Interviewer: The target is an archaeal ATP-cone domain-containing protein, possibly just one domain of it, and the binder is a nanobody.

Target sequence: MATNVVKKSGEKEPFEHKKIVDSILTTGAPPDVAAQIADEVEEAVEEEVSTEQIRNMVLQKLGNIKQEWVDSWKEYEKTKGEE

Starting nanobody: QVQLQESGGGLVQAGGSLRLSCAASGSIYDILHMGWYRQAPGKQRELVAAITRKGGTNYANSVKGRFTISRDNAANTVYLQMNSLKPEDTAVYYCNVFVQISGRVYGNYWGQGTQVTVSS

Modelled complex:
Amino acid sequence: MATNVVKKSGEKEPFEHKKIVDSILTTGAPPDVAAQIADEVEEAVEEEVSTEQIRNMVLQKLGNIKQEWVDSWKEYEKTKGEE
Amino acid sequence: QVQLQESGGGLVQAGGSLRLSCAASGSIYDILHMGWYRQAPGKQRELVAAITRKGGTNYANSVKGRFTISRDNAANTVYLQMNSLKPEDTAVYYCNVFVQISGRVYGNYWGQGTQVTVSS
């Protein structure tokens, strides 16, 4: 069963657990937290999911642990644009 | 089977500089995250600086502008340049490396720790 991610452009790409881990690590969150959240997101998504839906799930899970990591994620978005 | 070789700690006067190194070797497909944590007596271990495989960095507020993290991907080595050192930087510094071994198999490795002591 393969999950596809729909980007803002409408383009589809395969769901990649590692990409979610990478994104969370940029916040300063520890690796075990990053891996656990990526696992939880992967388990929660359907066969098709938007990048915005993934972002919202990740931010909710990070915020349940430490708001500082959510703030860091949002700051990263401002310097890099969308992901 | 990943091994970390740490070096560069020691005793230094306030205002001085030190450079920490940590080289990772072994069965590594990719290194997702490398960083330095520190623990002073009676305190919890805290993040000092981290760098991702794409070069993104995170620093503790207390070290911004004074410490610089960098990595050499060819050597699987992370460096922490510590400038303008203060007595409150005194701690044991631990290298942390998060690797992809294969597929979704990851390993999270810690160094033995290196003492940094900053005298006033």
């Amino acid at each position: 069963m393969a999950t596809n991610v729909v980007k803002k452009s409408g383009e589809k790409e395969p769901f990649e657990h590692k990409k979610i881990v990478d994104s969370i690590l940029t916040t300063g969150a520890p690796p075990d937290v990053a891996a656990q959240i990526a696992d939880e997101v992967e388990e929660a998504v359907e066969e098709e999911v938007s990048t915005e839906q993934i972002r919202n799930m990740v931010l909710q899970k990070l915020g349940n642990i430490k708001q500082e990591w959510v703030d860091s994620w949002k700051e990263y978005e401002k310097t890099k644009g969308e992901e | 089977q990943v091994q970390l070789q740490e070096s560069g700690g020691g005793l230094v006067q306030a205002g001085g500089s030190l450079r920490l190194s940590c080289a990772a070797s072994g069965s590594i497909y990719d290194i997702l995250h490398m960083g330095w944590y520190r623990q002073a007596p009676g305190k919890q271990r805290e993040l000092v600086a981290a760098i991702t495989r794409k070069g993104g960095t995170n620093y503790a507020n207390s070290v911004k502008g004074r410490f610089t993290i960098s990595r050499d991907n060819a050597a699987n080595t992370v460096y922490l340049q510590m400038n303008s050192l203060k007595p409150e930087d005194t701690a044991v510094y631990y290298c942390n490396v998060f690797v992809q071994i294969s597929g979704r198999v990851y390993g999270n490795y810690w160094g033995q720790g290196t003492q940094v002591t900053v005298s006033s």

Where is the site?

Designer: On a mostly helical surface of the target, combining nonpolar V21, L25 and P31 with H17, K18, T26 and the acidic D22, D39, E42 and E43. Numbering is sequential along each chain, without an antibody scheme. All structures and effects on binding here are computed, not measured.

Interviewer: The starting nanobody is our template, the best design so far. The first candidate combines D30V, T52S, F98I and N108R. The old residues respectively form a salt bridge with target K18, contact L25, contact P31 and hydrogen-bond to D32. Worth it?

Designer: Probably not. Predicted binding falls sharply, with no reliable placement on the target. Valine cannot keep the salt bridge, but no single mutation can be blamed.

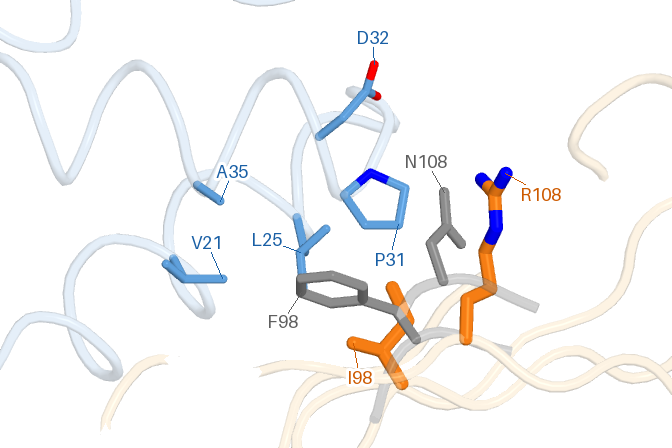
F98I and N108R near target L25, P31 and D32, with old side chains gray, new ones orange and target residues blue. Throughout, dashed lines are the polar contacts of just the one model drawn; the text follows the consensus of the predictions, so the two can differ.

Interviewer: Take Y29Q, N58L, N96H and Y106N together. Y29 has no steady contact, N58 hydrogen-bonds to target G28's backbone, N96 grazes P31, and Y106 contacts and hydrogen-bonds to H17. Does binding improve or worsen?

Designer: It is predicted to worsen greatly, leaving the pose uncertain. Both hydrogen-bonding residues are replaced, though the effects cannot be separated.

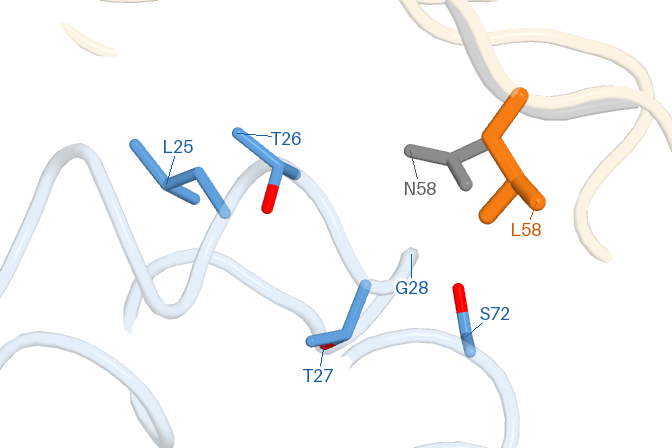
N58L laid onto the template's pose, near target T26 and G28.

Interviewer: L32, in CDR1, lightly touches target K18, V21, D22 and L25. Is L32D bad news?

Designer: Yes, very bad by prediction, and no dependable pose emerges. A carboxylate probably sits poorly between nonpolar side chains and another acid.

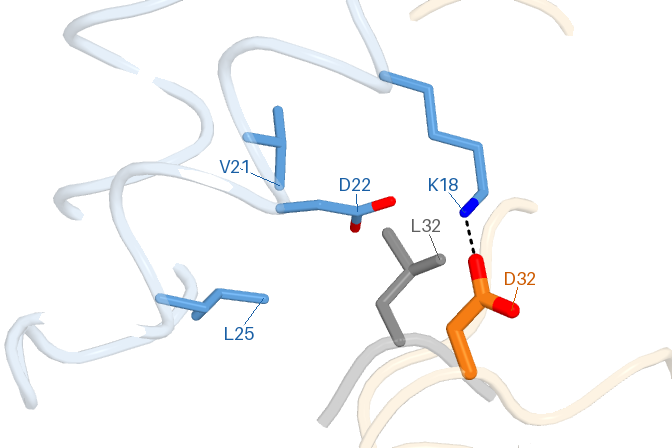
L32D beside target K18, V21, D22 and L25.

Interviewer: True or false: N58H alone, replacing the CDR2 residue bonded to target G28, costs binding.

Designer: True, a large loss is predicted, with the binder's position unresolved. The ring may be too bulky beside that target loop.

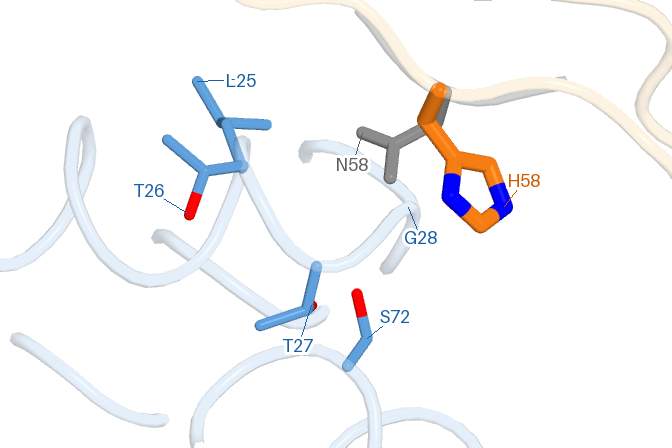
N58H laid onto the template's pose, near target T26 and G28.

Interviewer: Does binding survive Y106W, at the CDR3 tyrosine bonded to target H17?

Designer: No, it is expected to weaken severely, and the docking becomes unreliable. Tryptophan is larger and lacks the hydroxyl, so aromatic character alone seems insufficient.

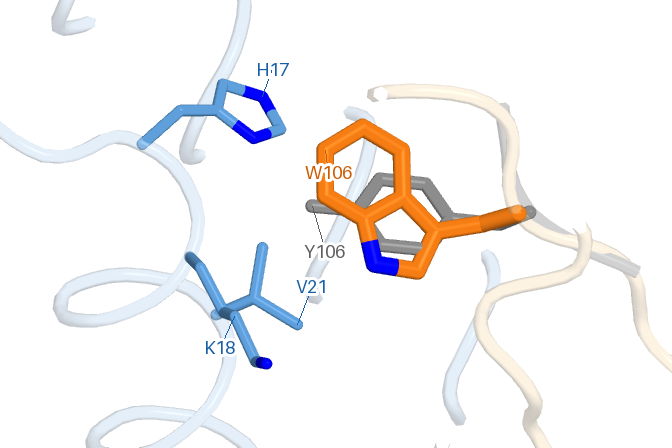
Y106W laid onto the template's pose, beside target H17, K18 and V21.

Interviewer: H33, in CDR1, rests against target L25 and P31. Is H33R worthwhile?

Designer: Probably not; predicted binding falls. Arginine keeps both contacts and binder F98 gains one with L25, but binder R104 loses its salt bridge to target D39. That distant loss may reflect a shifted fit.

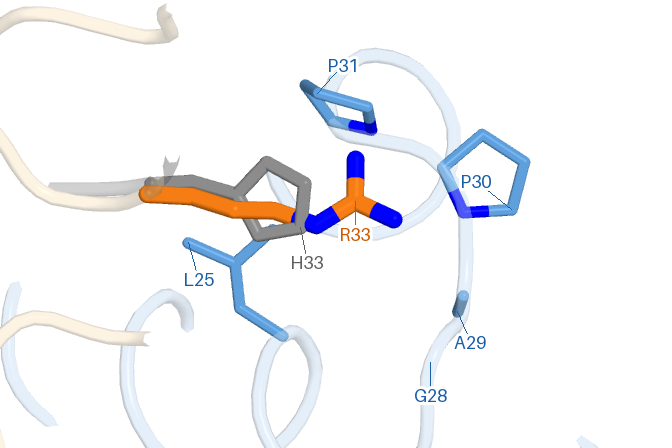
H33R near target L25 and P31.

Interviewer: Now H33R comes with K54L, F98Y and G107R. F98, like H33, touches target P31, while K54 and G107 have no steady partners. Better or worse?

Designer: Better, the prediction says, and all four mutations enter the template. L54 meets target D22, Y98 covers L25 and P31, R33 keeps L25, and R107 has no steady contact.

Binder D30 and L32 settle against target K18 and L25 respectively, and binder T52 gains a hydrogen bond to T26, although binder N58 loses packing against G28. Closer packing around L25 may explain the gain. Since H33R alone is unfavorable, its companions matter, but none can take individual credit.

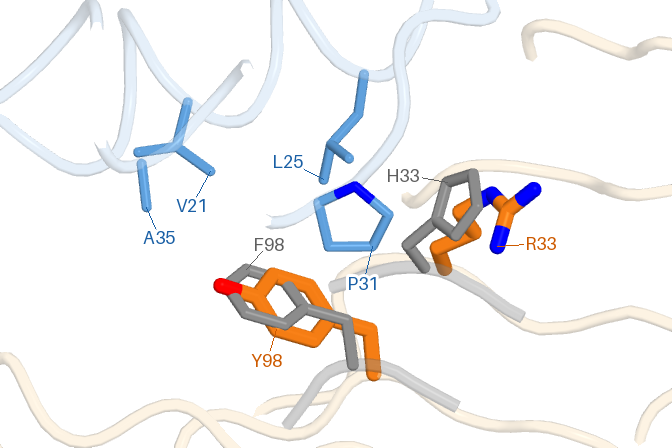
F98Y and H33R near target V21, L25, P31 and A35.

Interviewer: In this template, CDR3's N108 only brushes target P31. Is N108H bad news?

Designer: Yes, predicted binding drops steeply and no trustworthy pose remains. So faint a contact does not explain the drop.

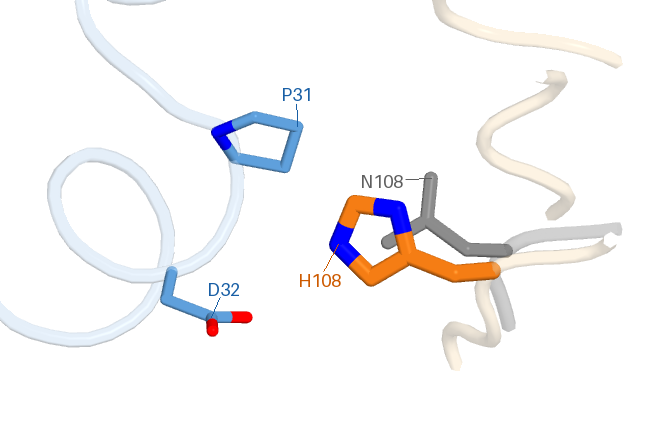
N108H near target P31 and D32.

Interviewer: D30 pairs with target K18, R53 pairs with D22 while lying near the like-charged K18, L54 touches D22, and Y98 covers L25 and P31. True or false: D30G, R53N, L54N and Y98W together cost binding.

Designer: True, heavily in the prediction, with no settled arrangement. Removing both salt bridges is a plausible cause, but the changes in packing could contribute too.

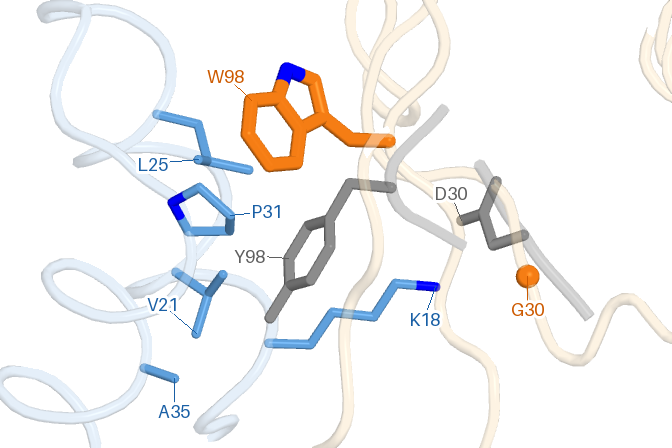
Y98W and D30G near target K18, L25 and P31.

Interviewer: R104, in CDR3, lies against target H17 and forms a salt bridge with E42. Does binding survive R104E?

Designer: No, a major loss is expected, and the pose is in doubt. The reversal presumably puts a negative charge against the target's acidic patch.

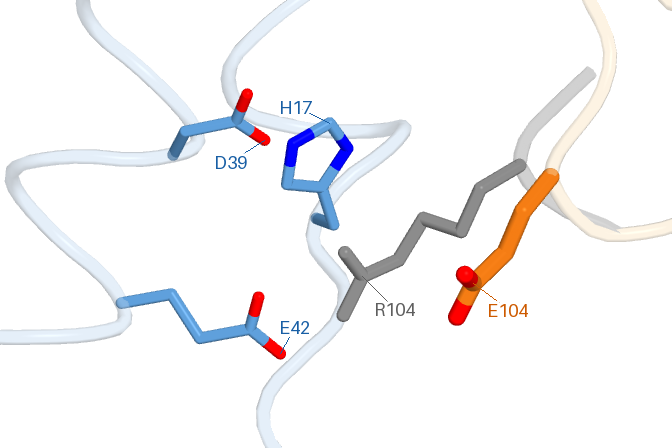
R104E laid onto the template's pose, near target H17, D39 and E42.

Interviewer: G56, in CDR2, just reaches target T26. Is G56K worth it?

Designer: Probably not; computed binding declines. Lysine makes fuller contact with T26, but binder T52 loses its hydrogen bond to that residue. The added side chain may displace a more useful interaction.

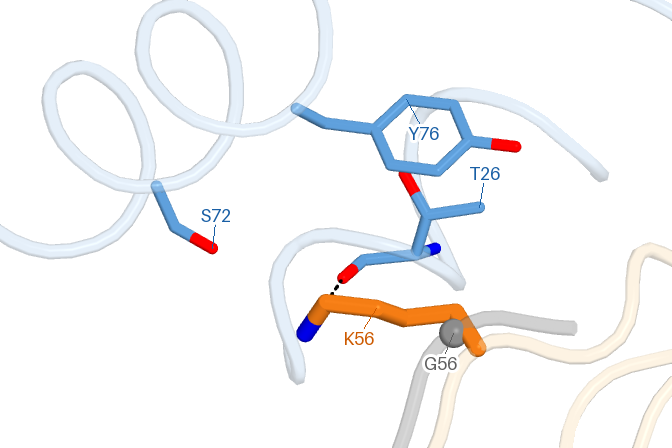
G56K near target T26, S72 and Y76.

Interviewer: Q100, in CDR3, contacts and hydrogen-bonds to target K18. Does Q100H improve or worsen binding?

Designer: It improves predicted binding and joins the template. Histidine stays against K18 without the hydrogen bond, while binder Y106 regains its contact and hydrogen bond with target H17 and also reaches V21. The benefit may come from seating that tyrosine better.

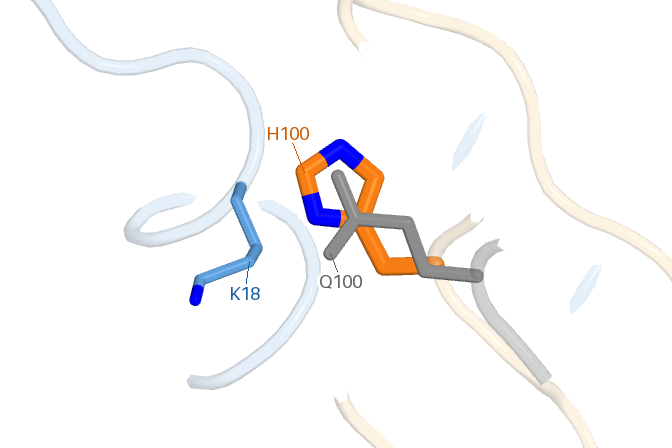
Q100H beside target K18.

Interviewer: R33 now touches target L25 and P31. Is R33K bad news?

Designer: Yes, modelled binding weakens. Lysine retains L25 but loses P31, despite a new backbone hydrogen bond between binder L54 and target Y76. Positive charge alone apparently cannot replace arginine.

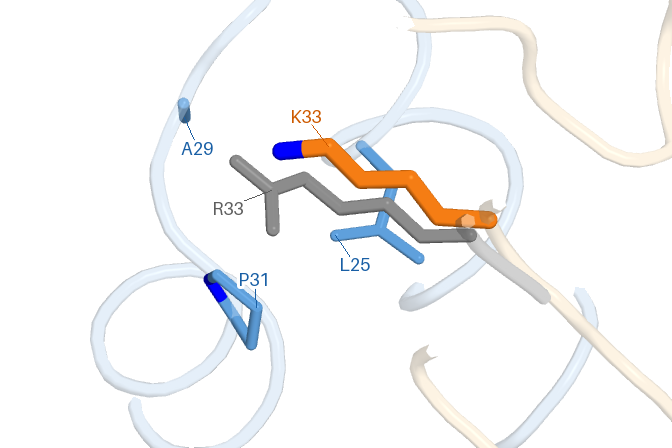
R33K near target L25, A29 and P31.

Interviewer: True or false: Y98H, at the CDR3 ring covering target L25 and P31, costs binding.

Designer: True, the predicted cost is large, and the complex has no convincing pose. A smaller, more polar ring probably covers this nonpolar patch poorly.

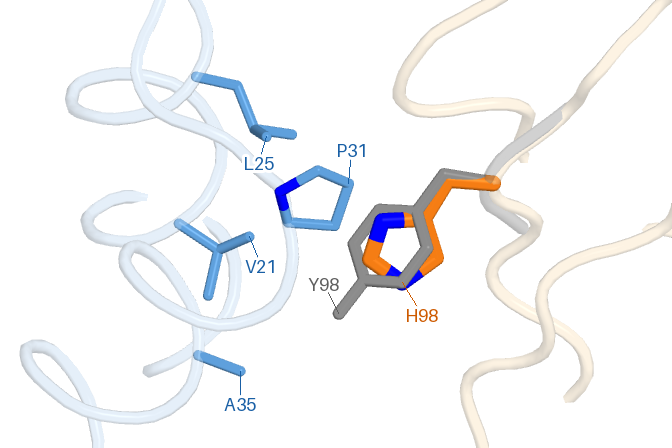
Y98H laid onto the template's pose, near target V21, L25 and P31.

Interviewer: Y106 now contacts target H17 and V21, hydrogen-bonding to H17 and the backbone of K18. Does binding survive Y106N alone?

Designer: No, it is predicted to fall drastically, without a reliable pose. Asparagine is probably too short to span those partners. Given the tryptophan result, the position seems to need tyrosine's particular shape and hydroxyl.

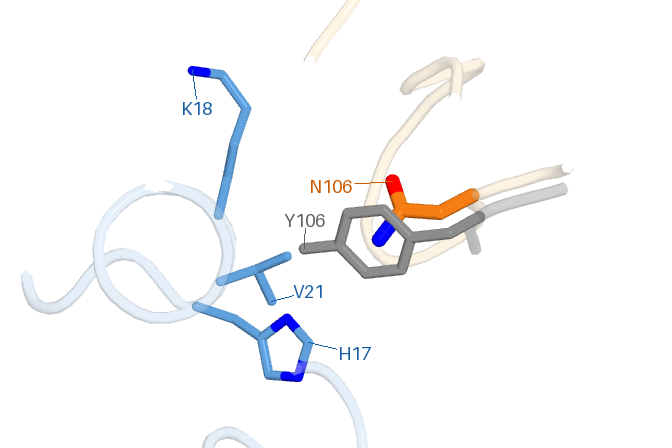
Y106N near target H17, K18 and V21.

Interviewer: L32 now sits firmly against target K18, V21 and L25. Is L32D worthwhile in this setting?

Designer: Probably not; a large predicted loss again. Aspartate forms a salt bridge with K18 but lies close to the like-charged target D22, and binder Y106 loses its hold on target H17. The new ion pair evidently cannot repay the repulsion and lost nonpolar packing.

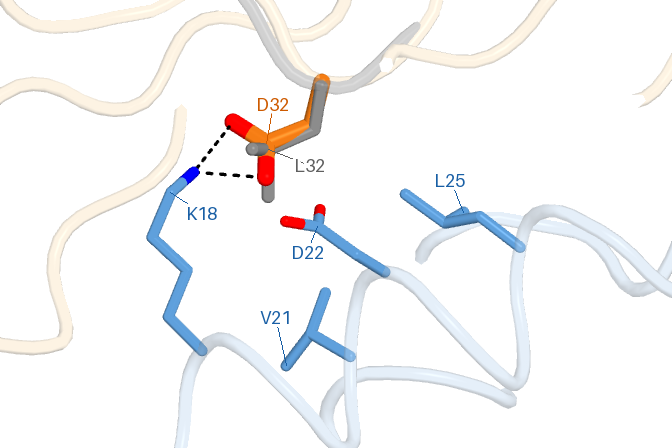
L32D among target K18, V21, D22 and L25.

Interviewer: N58 now only skims target G28. Does N58T help or hurt?

Designer: It helps, by prediction, and is carried forward. Threonine also just skims G28. Elsewhere, binder R104 gains salt bridges with target D39 and E43, and binder R53 no longer lies close to target K18. A compact side chain may allow a better overall fit, consistent with the histidine result, but the local contact does not explain the gain.

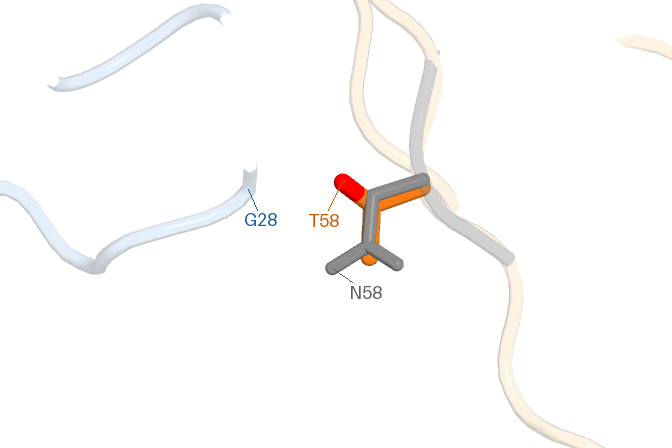
N58T beside target G28.

Interviewer: Is R33L bad news, with R33 still against target L25 and P31?

Designer: Yes, predicted binding is far weaker. Leucine keeps both contacts, yet binder L54 loses contact with target T26, and binder R104 loses its bridge to E43. In this setting, arginine may help position the whole binder in a way neither leucine nor lysine does.

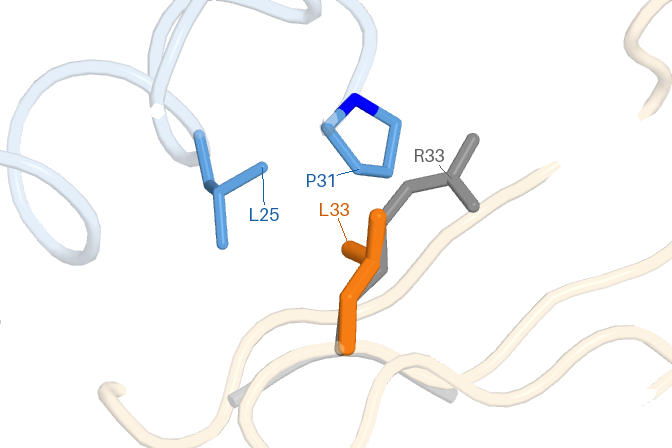
R33L near target L25 and P31.

Interviewer: Which design is best overall?

Designer: The template carrying H33R, K54L, N58T, F98Y, Q100H and G107R. Its predicted binding is far better than the starting nanobody's, and its interface is modelled with confidence.

Final sequence: QVQLQESGGGLVQAGGSLRLSCAASGSIYDILRMGWYRQAPGKQRELVAAITRLGGTTYANSVKGRFTISRDNAANTVYLQMNSLKPEDTAVYYCNVYVHISGRVYRNYWGQGTQVTVSS

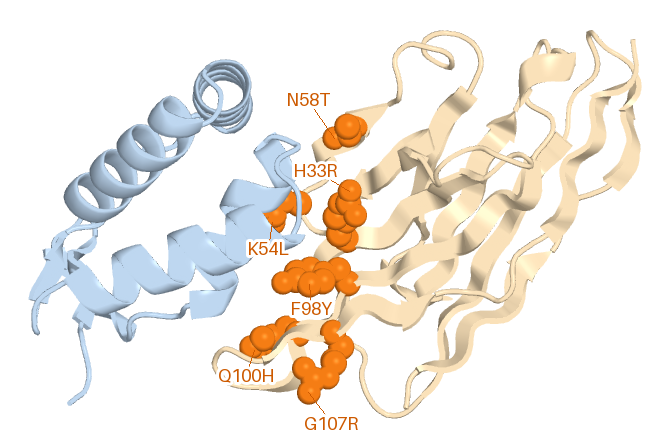
The final complex, with the target pale blue, the binder pale orange and side chains that differ from the start as orange spheres.

Interviewer: What does this target want from a binder?

Designer: The predictions favor close packing around target L25 and P31, flanked by matched charges. That means a nonpolar leucine at binder position 32, tyrosine's broad ring at 98, and arginine at 33, though arginine is favored only in the company of the other mutations. Binder Y106 supplies a ring and a hydrogen bond at target H17 while reaching V21, and H100 rests against target K18.

For charge, they favor binder R104 facing target D39, E42 and E43. The best design also pairs binder D30 with target K18 and binder R53 with target D22, and places binder T52 and L54 against target T26, although none of those four binder positions is tested alone.

They disfavor acids at binder positions 32 and 104, lysine or leucine at 33, histidine at 98 or 108, and a larger or smaller substitute for Y106. At the edge they prefer small residues, glycine at 56 and threonine at 58. A new contact is no guarantee of better predicted binding, especially when it disturbs contacts elsewhere.